Target, a bacterial peroxiredoxin: MDEPLNLVLFSGTDDKLQAAAVLAAGAAALGKPVNVFLQYWALDAFRRDRIDRDHGLAPEAGPEGRTHVDDLRKAGQASWSETLRQAKDLGSIDIQACSLSMDLLGISESDLDPLVDGVEGVTAFYLNAGEGHMVFI

Starting antibody Fv: VH: QVQLVQSGAEVKKPGSSVKVSCKASGYTITIYALNWVRQAPGQGLEWMGWILSFLRIEYYNPKFKGRVTITADKSTSTAYMELSSLRSEDTAVYYCARSASGGGMAYWGQGTTVTVSS VL: DIVMTQSPDSLAVSLGERATINCRSSQSLYYRRGNNFLEWYQQKPGQPPKLLIYKATNRASGVPDRFSGSGSGTDFTLTISSLQAEDVAVYYCFHGMNGQRTFGGGTKVEIK

This is the structural model for those sequences.
């Protein structure tokens, strides 16, 4: 079994979440397992009542960034959450909420979208990460 | 309602190519993975490859060694599988199949018979 | 490559009796949280395949509850608890692990 791609997601903006989703989909397509660990603002974006909302863009995107994203959406570009749902159908992707971030943000497991597979702590995430590449977004 | 409708039967000579179409309705063809699976007469199922065209990702069974090309055209809602350098062993029924959310190939085309003979 | 081995190659079962089909993979299909990336397909004569079970144990939409999947790791079973006439078909296991996609050889189920 190939070593996993390990994605630690901190940022909750739509553009950064889309970048993470594309990386996950690419890895899954190549048969590489993917572990996703949701922290802070990325975790907040995966709440059931927030996952399909507009989460804005990173500051460097500027006003032109919004126009480009809107144009892609009109052309049928999938959202980051739709991309992740597809990626999970293509390969082995496990999405875990950081238990510490859950506590800090006051989020319960029932608040999370079904895309999230469970809740785990950092040490469990490290143990499951193996020798795979670790990417922070 | 998701439907996949494939092109009609083909008779081909060895060494030529075939291009089978799969027209999708009830969903956006570029968003979901579309698989191609074949079945030779009296034989089992054989997975050929898939495409997720919105991400420009395709993956092929290495058995076919570059003879297979899978594409999709959003404007016509149609996917294609092209198999080149045909051999008699390529005589089979060819299916397109879409992955479902949650797993598995839940939606199948009716199949396209390709016969390779001299 | 992950090799999928089905047994038996064919099976004759009386109407109303239990049919059991086995699938063994050369490598584990388990990946975290109880998930096994194993699917079961039914193919009736002259028809395209139909998804029955995904992730080893989950029935696809519209599949009768007499069909059940079980097993984990390398050993999996499809069970038809009470065989009906319309269940005459070939059954295939399938895996989608590590970028590989492979069907088992199939098991033909007939009425005894």
């Amino acid at each position: 079994m190939d070593e996993p791609l390990n994605l630690v997601l901190f940022s909750g903006t739509d553009d950064k979440l889309q970048a993470a989703a594309v990386l996950a989909a690419g890895a899954a397509a190549l048969g590489k397992p993917v572990n996703v660990f949701l922290q802070y603002w990325a975790l907040d974006a995966f709440r059931r009542d927030r996952i399909d909302r507009d989460h804005g863009l990173a500051p460097e995107a500027g006003p032109e960034g919004r126009t480009h994203v809107d144009d892609l959406r009109k052309a049928g570009q999938a959202s980051w959450s739709e991309t992740l749902r597809q990626a999970k159908d293509l390969g082995s992707i496990d999405i875990q909420a950081c238990s510490l971030s859950m506590d800090l943000l006051g989020i319960s497991e029932s608040d999370l979208d079904p895309l999230v597979d469970g809740v785990e702590g950092v040490t469990a995430f490290y143990l499951n990460a193996g020798e795979g590449h670790m990417v922070f977004i | 309602q998701v439907q996949l409708v494939q092109s009609g039967a083909e008779v081909k000579k060895p060494g030529s190519s075939v291009k089978v179409s799969c027209k999708a309705s009830g969903y956006t063809i570029t968003i979901y993975a579309l698989n191609w699976v074949r079945q030779a007469p009296g034989q089992g199922l054989e997975w050929m490859g898939w495409i997720l065209s919105f991400l420009r990702i395709e993956y092929y069974n290495p058995k076919f060694k570059g003879r297979v090309t899978i594409t999709a055209d959003k404007s016509t809602s149609t996917a294609y599988m092209e198999l080149s350098s045909l051999r008699s062993e390529d005589t089979a029924v060819y299916y397109c199949a879409r992955s479902a959310s949650g797993g598995g190939m839940a939606y199948w085309g009716q199949g396209t018979t390709v016969t390779v003979s001299s | 490559d992950i090799v999928m081995t089905q047994s038996p190659d064919s099976l004759a079962v009386s109407l109303g009796e239990r049919a059991t089909i086995n699938c063994r993979s050369s490598q584990s299909l388990y990946y975290r949280r109880g998930n096994n990336f194993l699917e079961w397909y039914q193919q009736k004569p002259g028809q395209p395949p139909k998804l029955l079970i995904y992730k080893a144990t989950n029935r696809a939409s519209g599949v009768p509850d007499r069909f059940s999947g079980s097993g984990s790791g390398t050993d999996f079973t499809l069970t038809i608890s009470s065989l009906q006439a319309e269940d005459v078909a070939v059954y295939y296991c399938f895996h989608g692990m590590n970028g590989q996609r492979t069907f088992g050889g199939g098991t033909k189920v007939e009425i005894k």

The site combined a helical surface of the target, including A25, A29, Q86, D89 and L90, with neighboring strands carrying N35, D94 and E120. The heavy chain lay mainly against the helices, while light CDR-L1 reached the strands. Numbering runs sequentially along each chain. All structures and binding effects were computed by a model, not measured.

## Variant 1: light 32

R to G at light position 32 was predicted to weaken binding greatly. This CDR-L1 arginine had formed salt bridges with target D94 and E120, hydrogen-bonded to N35 and packed against N128. With glycine, no reliable pose emerged, suggesting that the long, positive side chain anchored the antibody at this acidic patch.

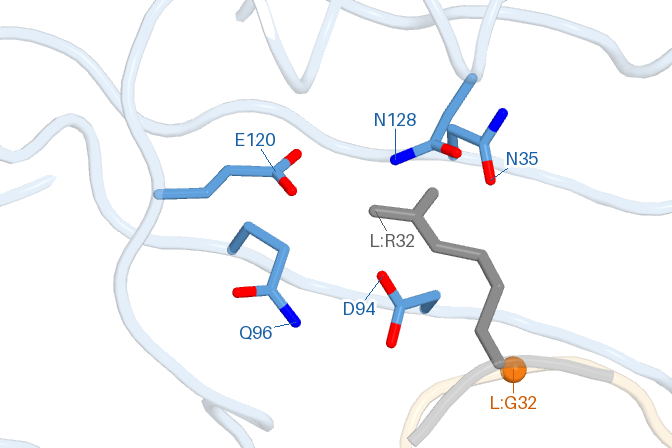
R to G at light 32, overlaid on the earlier pose near target N35, D94 and E120, with the old side chain gray, the new residue orange and target residues blue. Only one of the repeated predictions is pictured each time, with dashes for its possible hydrogen bonds; the description keeps to bonds found in a majority of the models.

## Variant 2: light 98

N to L at light position 98, in CDR-L3, was inferior by the score. The asparagine had rested against target M1, and the leucine variant could not be placed confidently. A polar side chain may suit this spot, though that contact alone did not explain the loss.

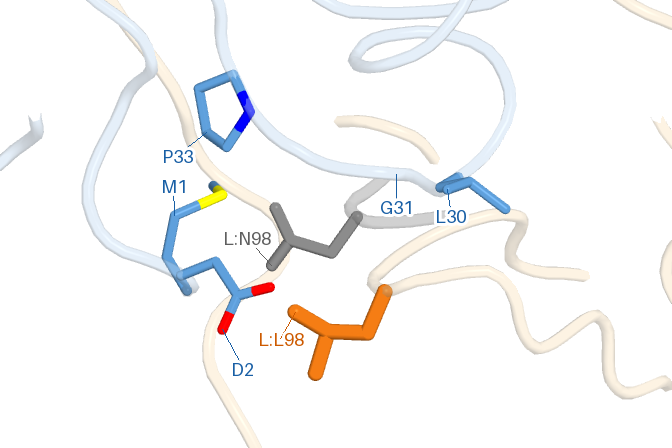
N to L at light 98, with target M1, L30, G31 and P33.

## Variant 3: light 101

R to E at light position 101 sharply weakened predicted binding. The CDR-L3 arginine had hydrogen-bonded to the backbone of target L90, and the new pose was uncertain. Glutamate probably brought unwelcome negative charge near backbone oxygens and acidic D89. The starting design remained the running best.

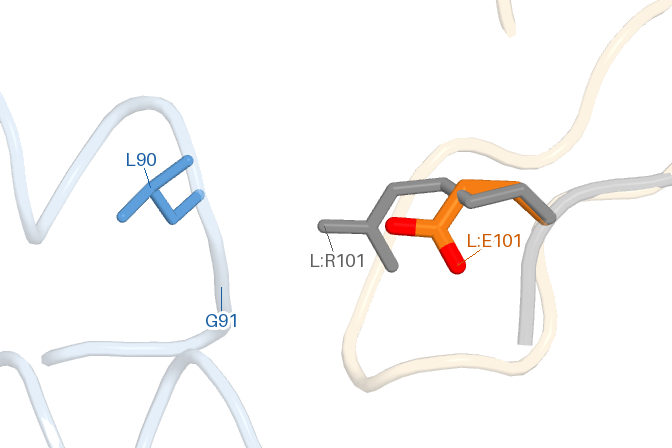
R to E at light 101, overlaid on the earlier pose beside target L90 and G91.

## Variant 4: light 99

G to P at light position 99 was predicted to strengthen binding and became the running best. Glycine had grazed target L30 and G31, and proline likewise only brushed A29 and L30. Neighboring light N98, however, gained packing against target A29 and hydrogen bonds to the A28 and L90 backbones, while some contacts elsewhere lapsed. Proline restricts backbone motion and may have held CDR-L3 in a useful shape.

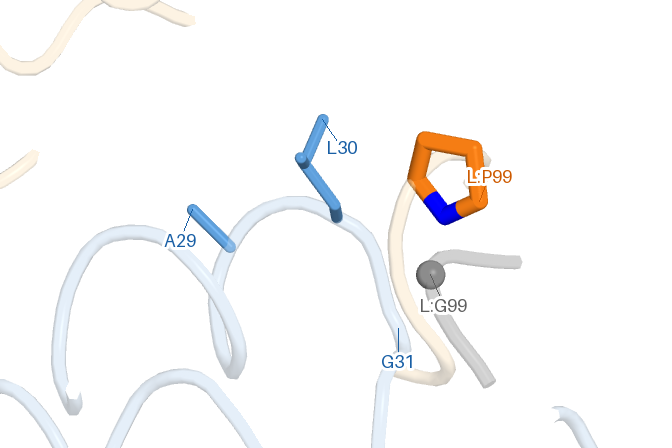
G to P at light 99, with target A29, L30 and G31.

## Variant 5: heavy 52

L to F at heavy position 52 scored below the running best. The CDR-H2 leucine had only skimmed target L90, whereas phenylalanine packed against Q86 and L90. Light F37 meanwhile lost contact with target G91. The bigger ring may have shifted the fit, so extra local packing brought no overall gain.

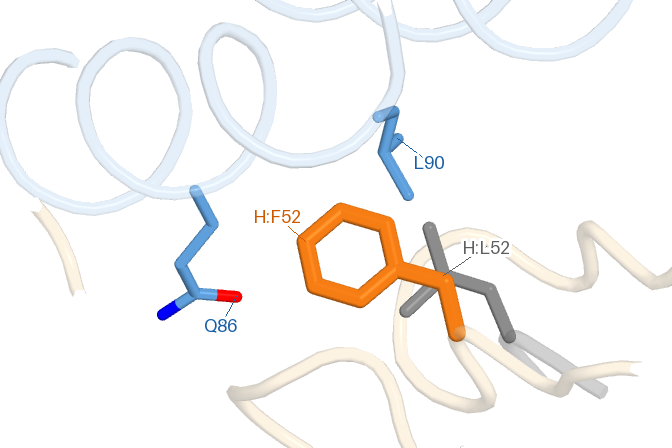
L to F at heavy 52, with target Q86 and L90.

## Variant 6: heavy 59 and 103

Y to F at heavy position 59, with G to E at heavy position 103, left predicted binding about level. The ring at 59 kept its contact with target L30 and added A29, while residue 103 remained at the fringe of D89. Light N98 lost its contacts with target A28 and A29. Gains and losses may have canceled, and neither change was kept.

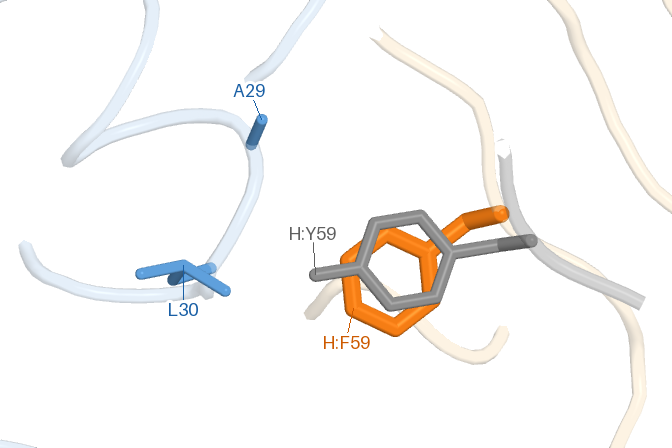
Y to F at heavy 59, with target A29 and L30.

## Variant 7: heavy 31 and light 99

I to R at heavy position 31, with P to Y at light position 99, was far inferior by the score. Heavy I31, in CDR-H1, had hydrogen-bonded through its backbone to target Q86, and light P99 had lain lightly against A29 and L30. No dependable pose remained. Either larger side chain could have disrupted the fit, as could the loss of proline's rigidity.

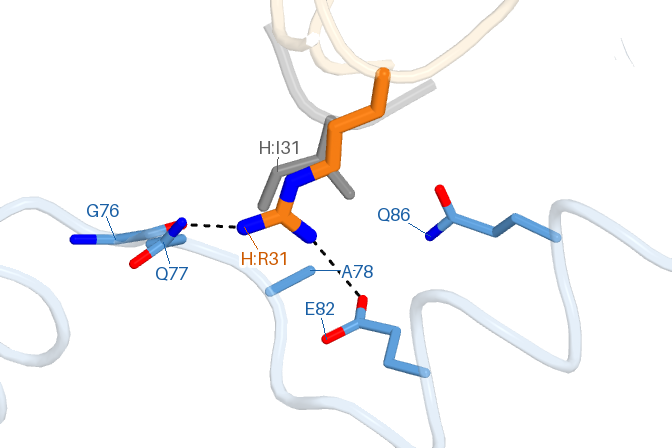
I to R at heavy 31, with target Q77, A78, E82 and Q86.

## Variant 8: heavy 54

F to Y at heavy position 54 made little difference to the score and was not retained. Phenylalanine had packed against target T83. Tyrosine also covered Q77 and A78 and hydrogen-bonded to T83, but light N98 lost its hold on target A28 and A29. Either aromatic ring appeared acceptable here.

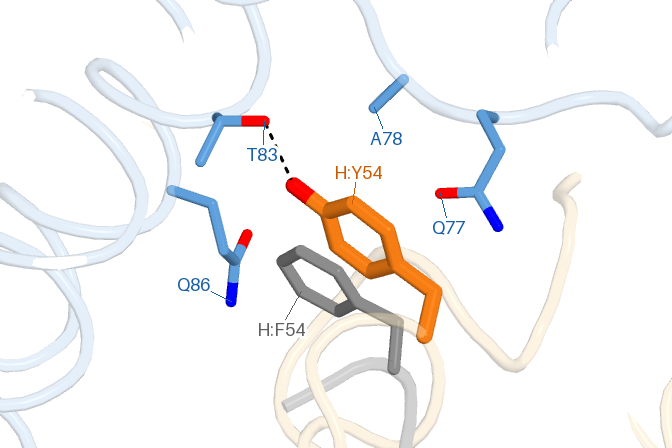
F to Y at heavy 54, with target Q77, A78 and T83.

## Variant 9: heavy 52 and 55

L to N at heavy position 52, with L to I at heavy position 55, was predicted to weaken binding severely. These CDR-H2 leucines had lain near target L90 and against A25, respectively, and the variant gave no trustworthy pose. A polar amide or a differently branched side chain may have fitted this hydrophobic surface poorly, but their effects could not be separated.

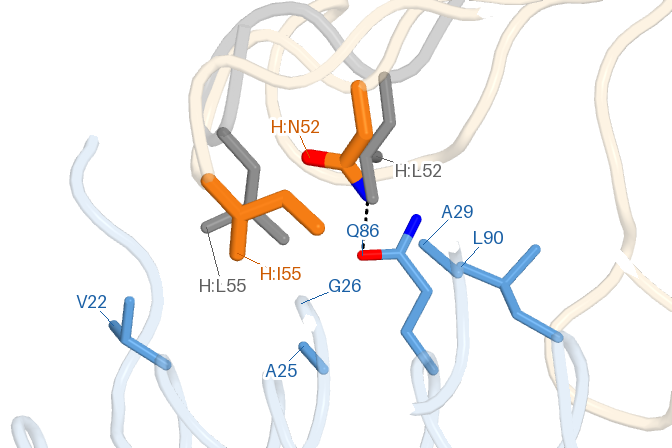
L to N at heavy 52 and L to I at heavy 55, with target A25, Q86 and L90.

## Variant 10: light 101

R to K at light position 101 left the score essentially unchanged, and arginine stayed. In the running best it had only marginal contact with target L90, and lysine made no consistent contact. Together with the glutamate result, this suggested that charge mattered more here than a particular hydrogen bond.

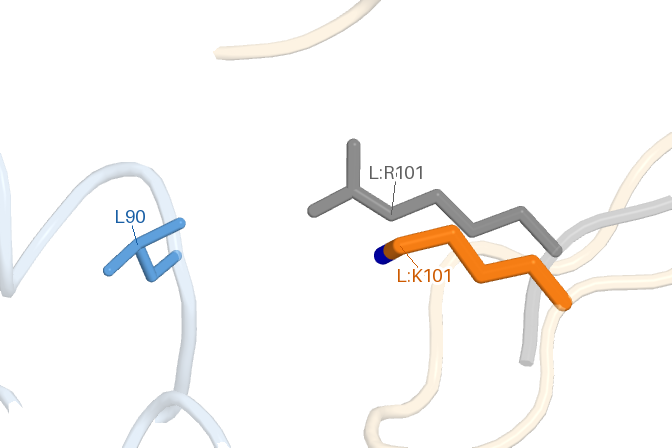
R to K at light 101, with target L90.

## Variant 11: heavy 101 and light 33

S to M at heavy position 101, with R to S at light position 33, was superior by the score, and both were carried forward. In CDR-H3, serine had hardly reached target D89, whereas methionine packed against R85, whose long side chain offers a nonpolar surface. In CDR-L1, a salt bridge to target D94 gave way to serine hydrogen bonds with D94 and Q96, and light Y31 gained packing against D94. Either change, or both, could have supplied the benefit.

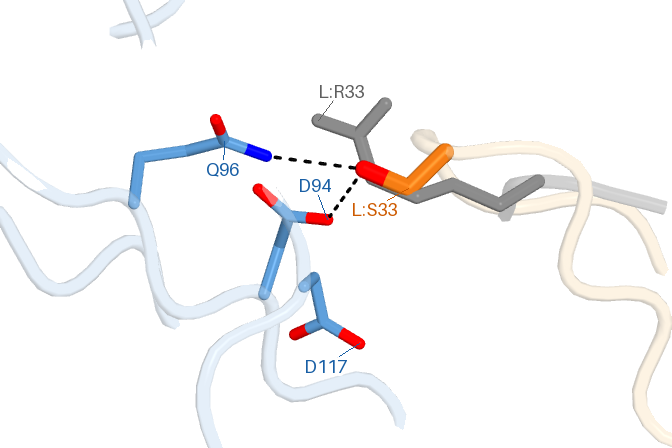
R to S at light 33, with target D94, Q96 and D117.

## Variant 12: heavy 54

F to I at heavy position 54 weakened predicted binding. In the running best, phenylalanine spanned target Q77, A78 and T83. Isoleucine missed T83, and heavy K74 lost contact with target A75. Since tyrosine had been tolerated, the reach of an aromatic ring seemed to matter.

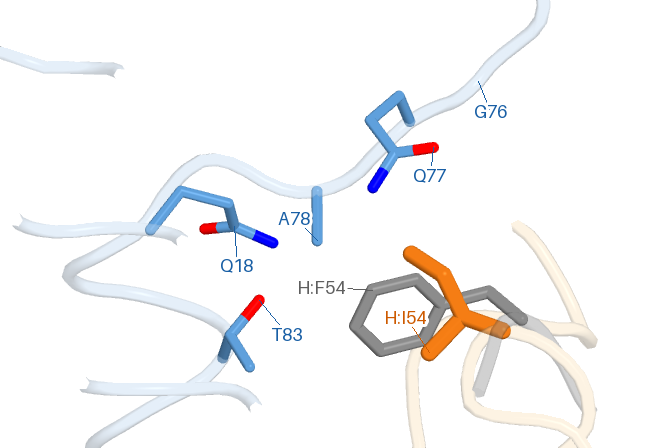
F to I at heavy 54, with target Q77, A78 and T83.

## Variant 13: heavy 33

A to V at heavy position 33 strengthened predicted binding, giving a new running best. This CDR-H1 residue kept its backbone hydrogen bond to target Q86 and added packing against Q86 and L90. Valine probably filled a small gap beside the helix, outweighing lost contacts between heavy I57 and target A29 and between light R101 and target L90.

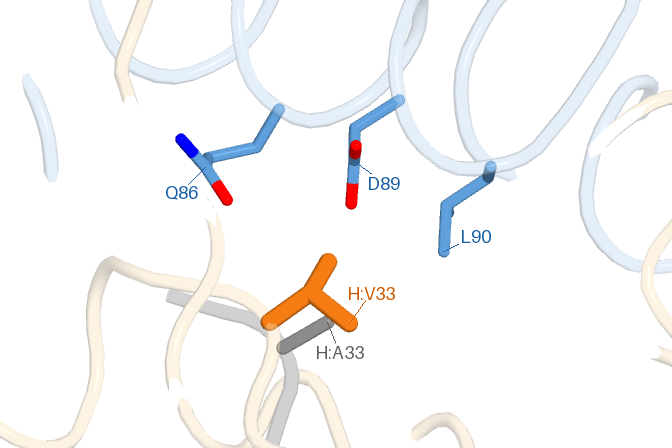
A to V at heavy 33, with target Q86, D89 and L90.

## Variant 14: light 33

S to N at light position 33 was inferior to the running best by the score. Asparagine kept serine's hydrogen bond to target D94 but not the one to Q96. Light R32 gained a hydrogen bond to the target N128 backbone while losing its salt bridge with E120. The amide may have disturbed this polar network.

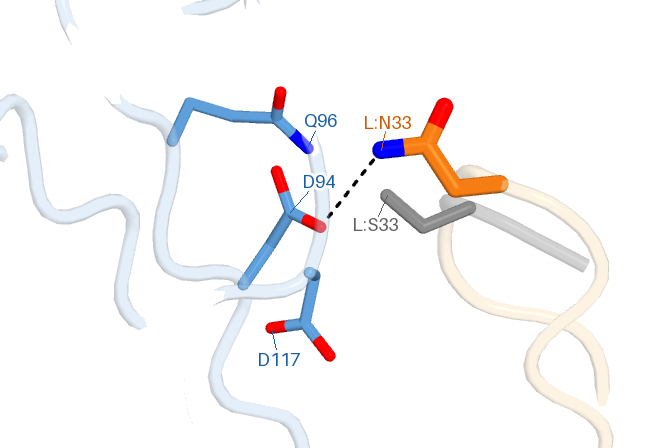
S to N at light 33, with target D94, Q96 and D117.

## Variant 15: light 98 and 99

N to L at light position 98, with P to Y at light position 99, was predicted to weaken binding. Asparagine had just reached target L90, while leucine packed against G31. Proline had covered target A29 and G31, while tyrosine covered L30 and G31. Light M97 lost its backbone hydrogen bond to target S92, hinting at an altered loop shape. Both changes had appeared in earlier unfavorable variants, but their shares here were unclear.

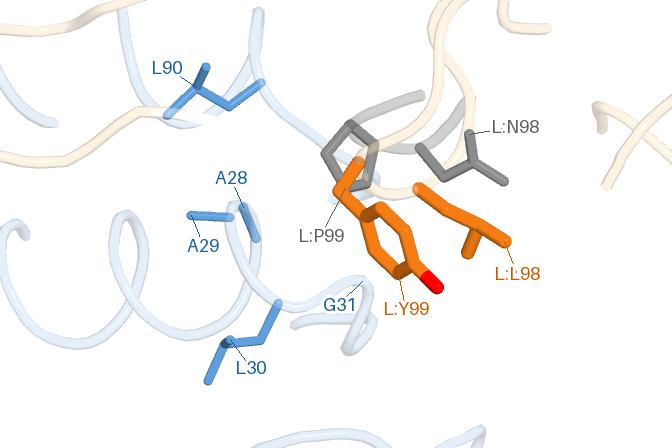
N to L at light 98 and P to Y at light 99, with target A29, L30, G31 and L90.

## The final design and what the target favored

Variant 13 was the overall best: VH: QVQLVQSGAEVKKPGSSVKVSCKASGYTITIYVLNWVRQAPGQGLEWMGWILSFLRIEYYNPKFKGRVTITADKSTSTAYMELSSLRSEDTAVYYCARSAMGGGMAYWGQGTTVTVSS VL: DIVMTQSPDSLAVSLGERATINCRSSQSLYYRSGNNFLEWYQQKPGQPPKLLIYKATNRASGVPDRFSGSGSGTDFTLTISSLQAEDVAVYYCFHGMNPQRTFGGGTKVEIK

It carried G to P at light 99, R to S at light 33, S to M at heavy 101 and A to V at heavy 33. Its modelled interface was confident, and it was predicted to bind far more strongly than the start.

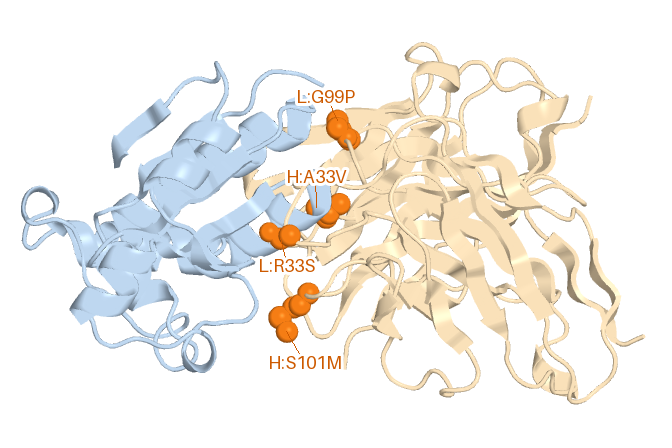
The final complex, with the target pale blue, the binder pale orange and changed side chains as orange spheres.

On the target's strands, the predictions favored arginine at light 32 against D94 and E120, with a small, polar serine at light 33 reaching D94 and Q96. Around the helices, they favored closely fitted hydrophobic residues: valine at heavy 33 and leucine at heavy 52 near Q86 and L90, and an aromatic ring at heavy 54 over Q77, A78 and T83. Methionine at heavy 101 lay against target R85, though it was never tested alone. In CDR-L3, they favored asparagine at 98, proline at 99 and a positive side chain at 101.

The predictions argued against stripping the side chain from light 32, making light 101 acidic, placing asparagine at light 33 or leucine at light 98, enlarging heavy 52, and removing the ring at heavy 54. Added contacts did not by themselves ensure a better score, so each change had to be judged across the whole interface.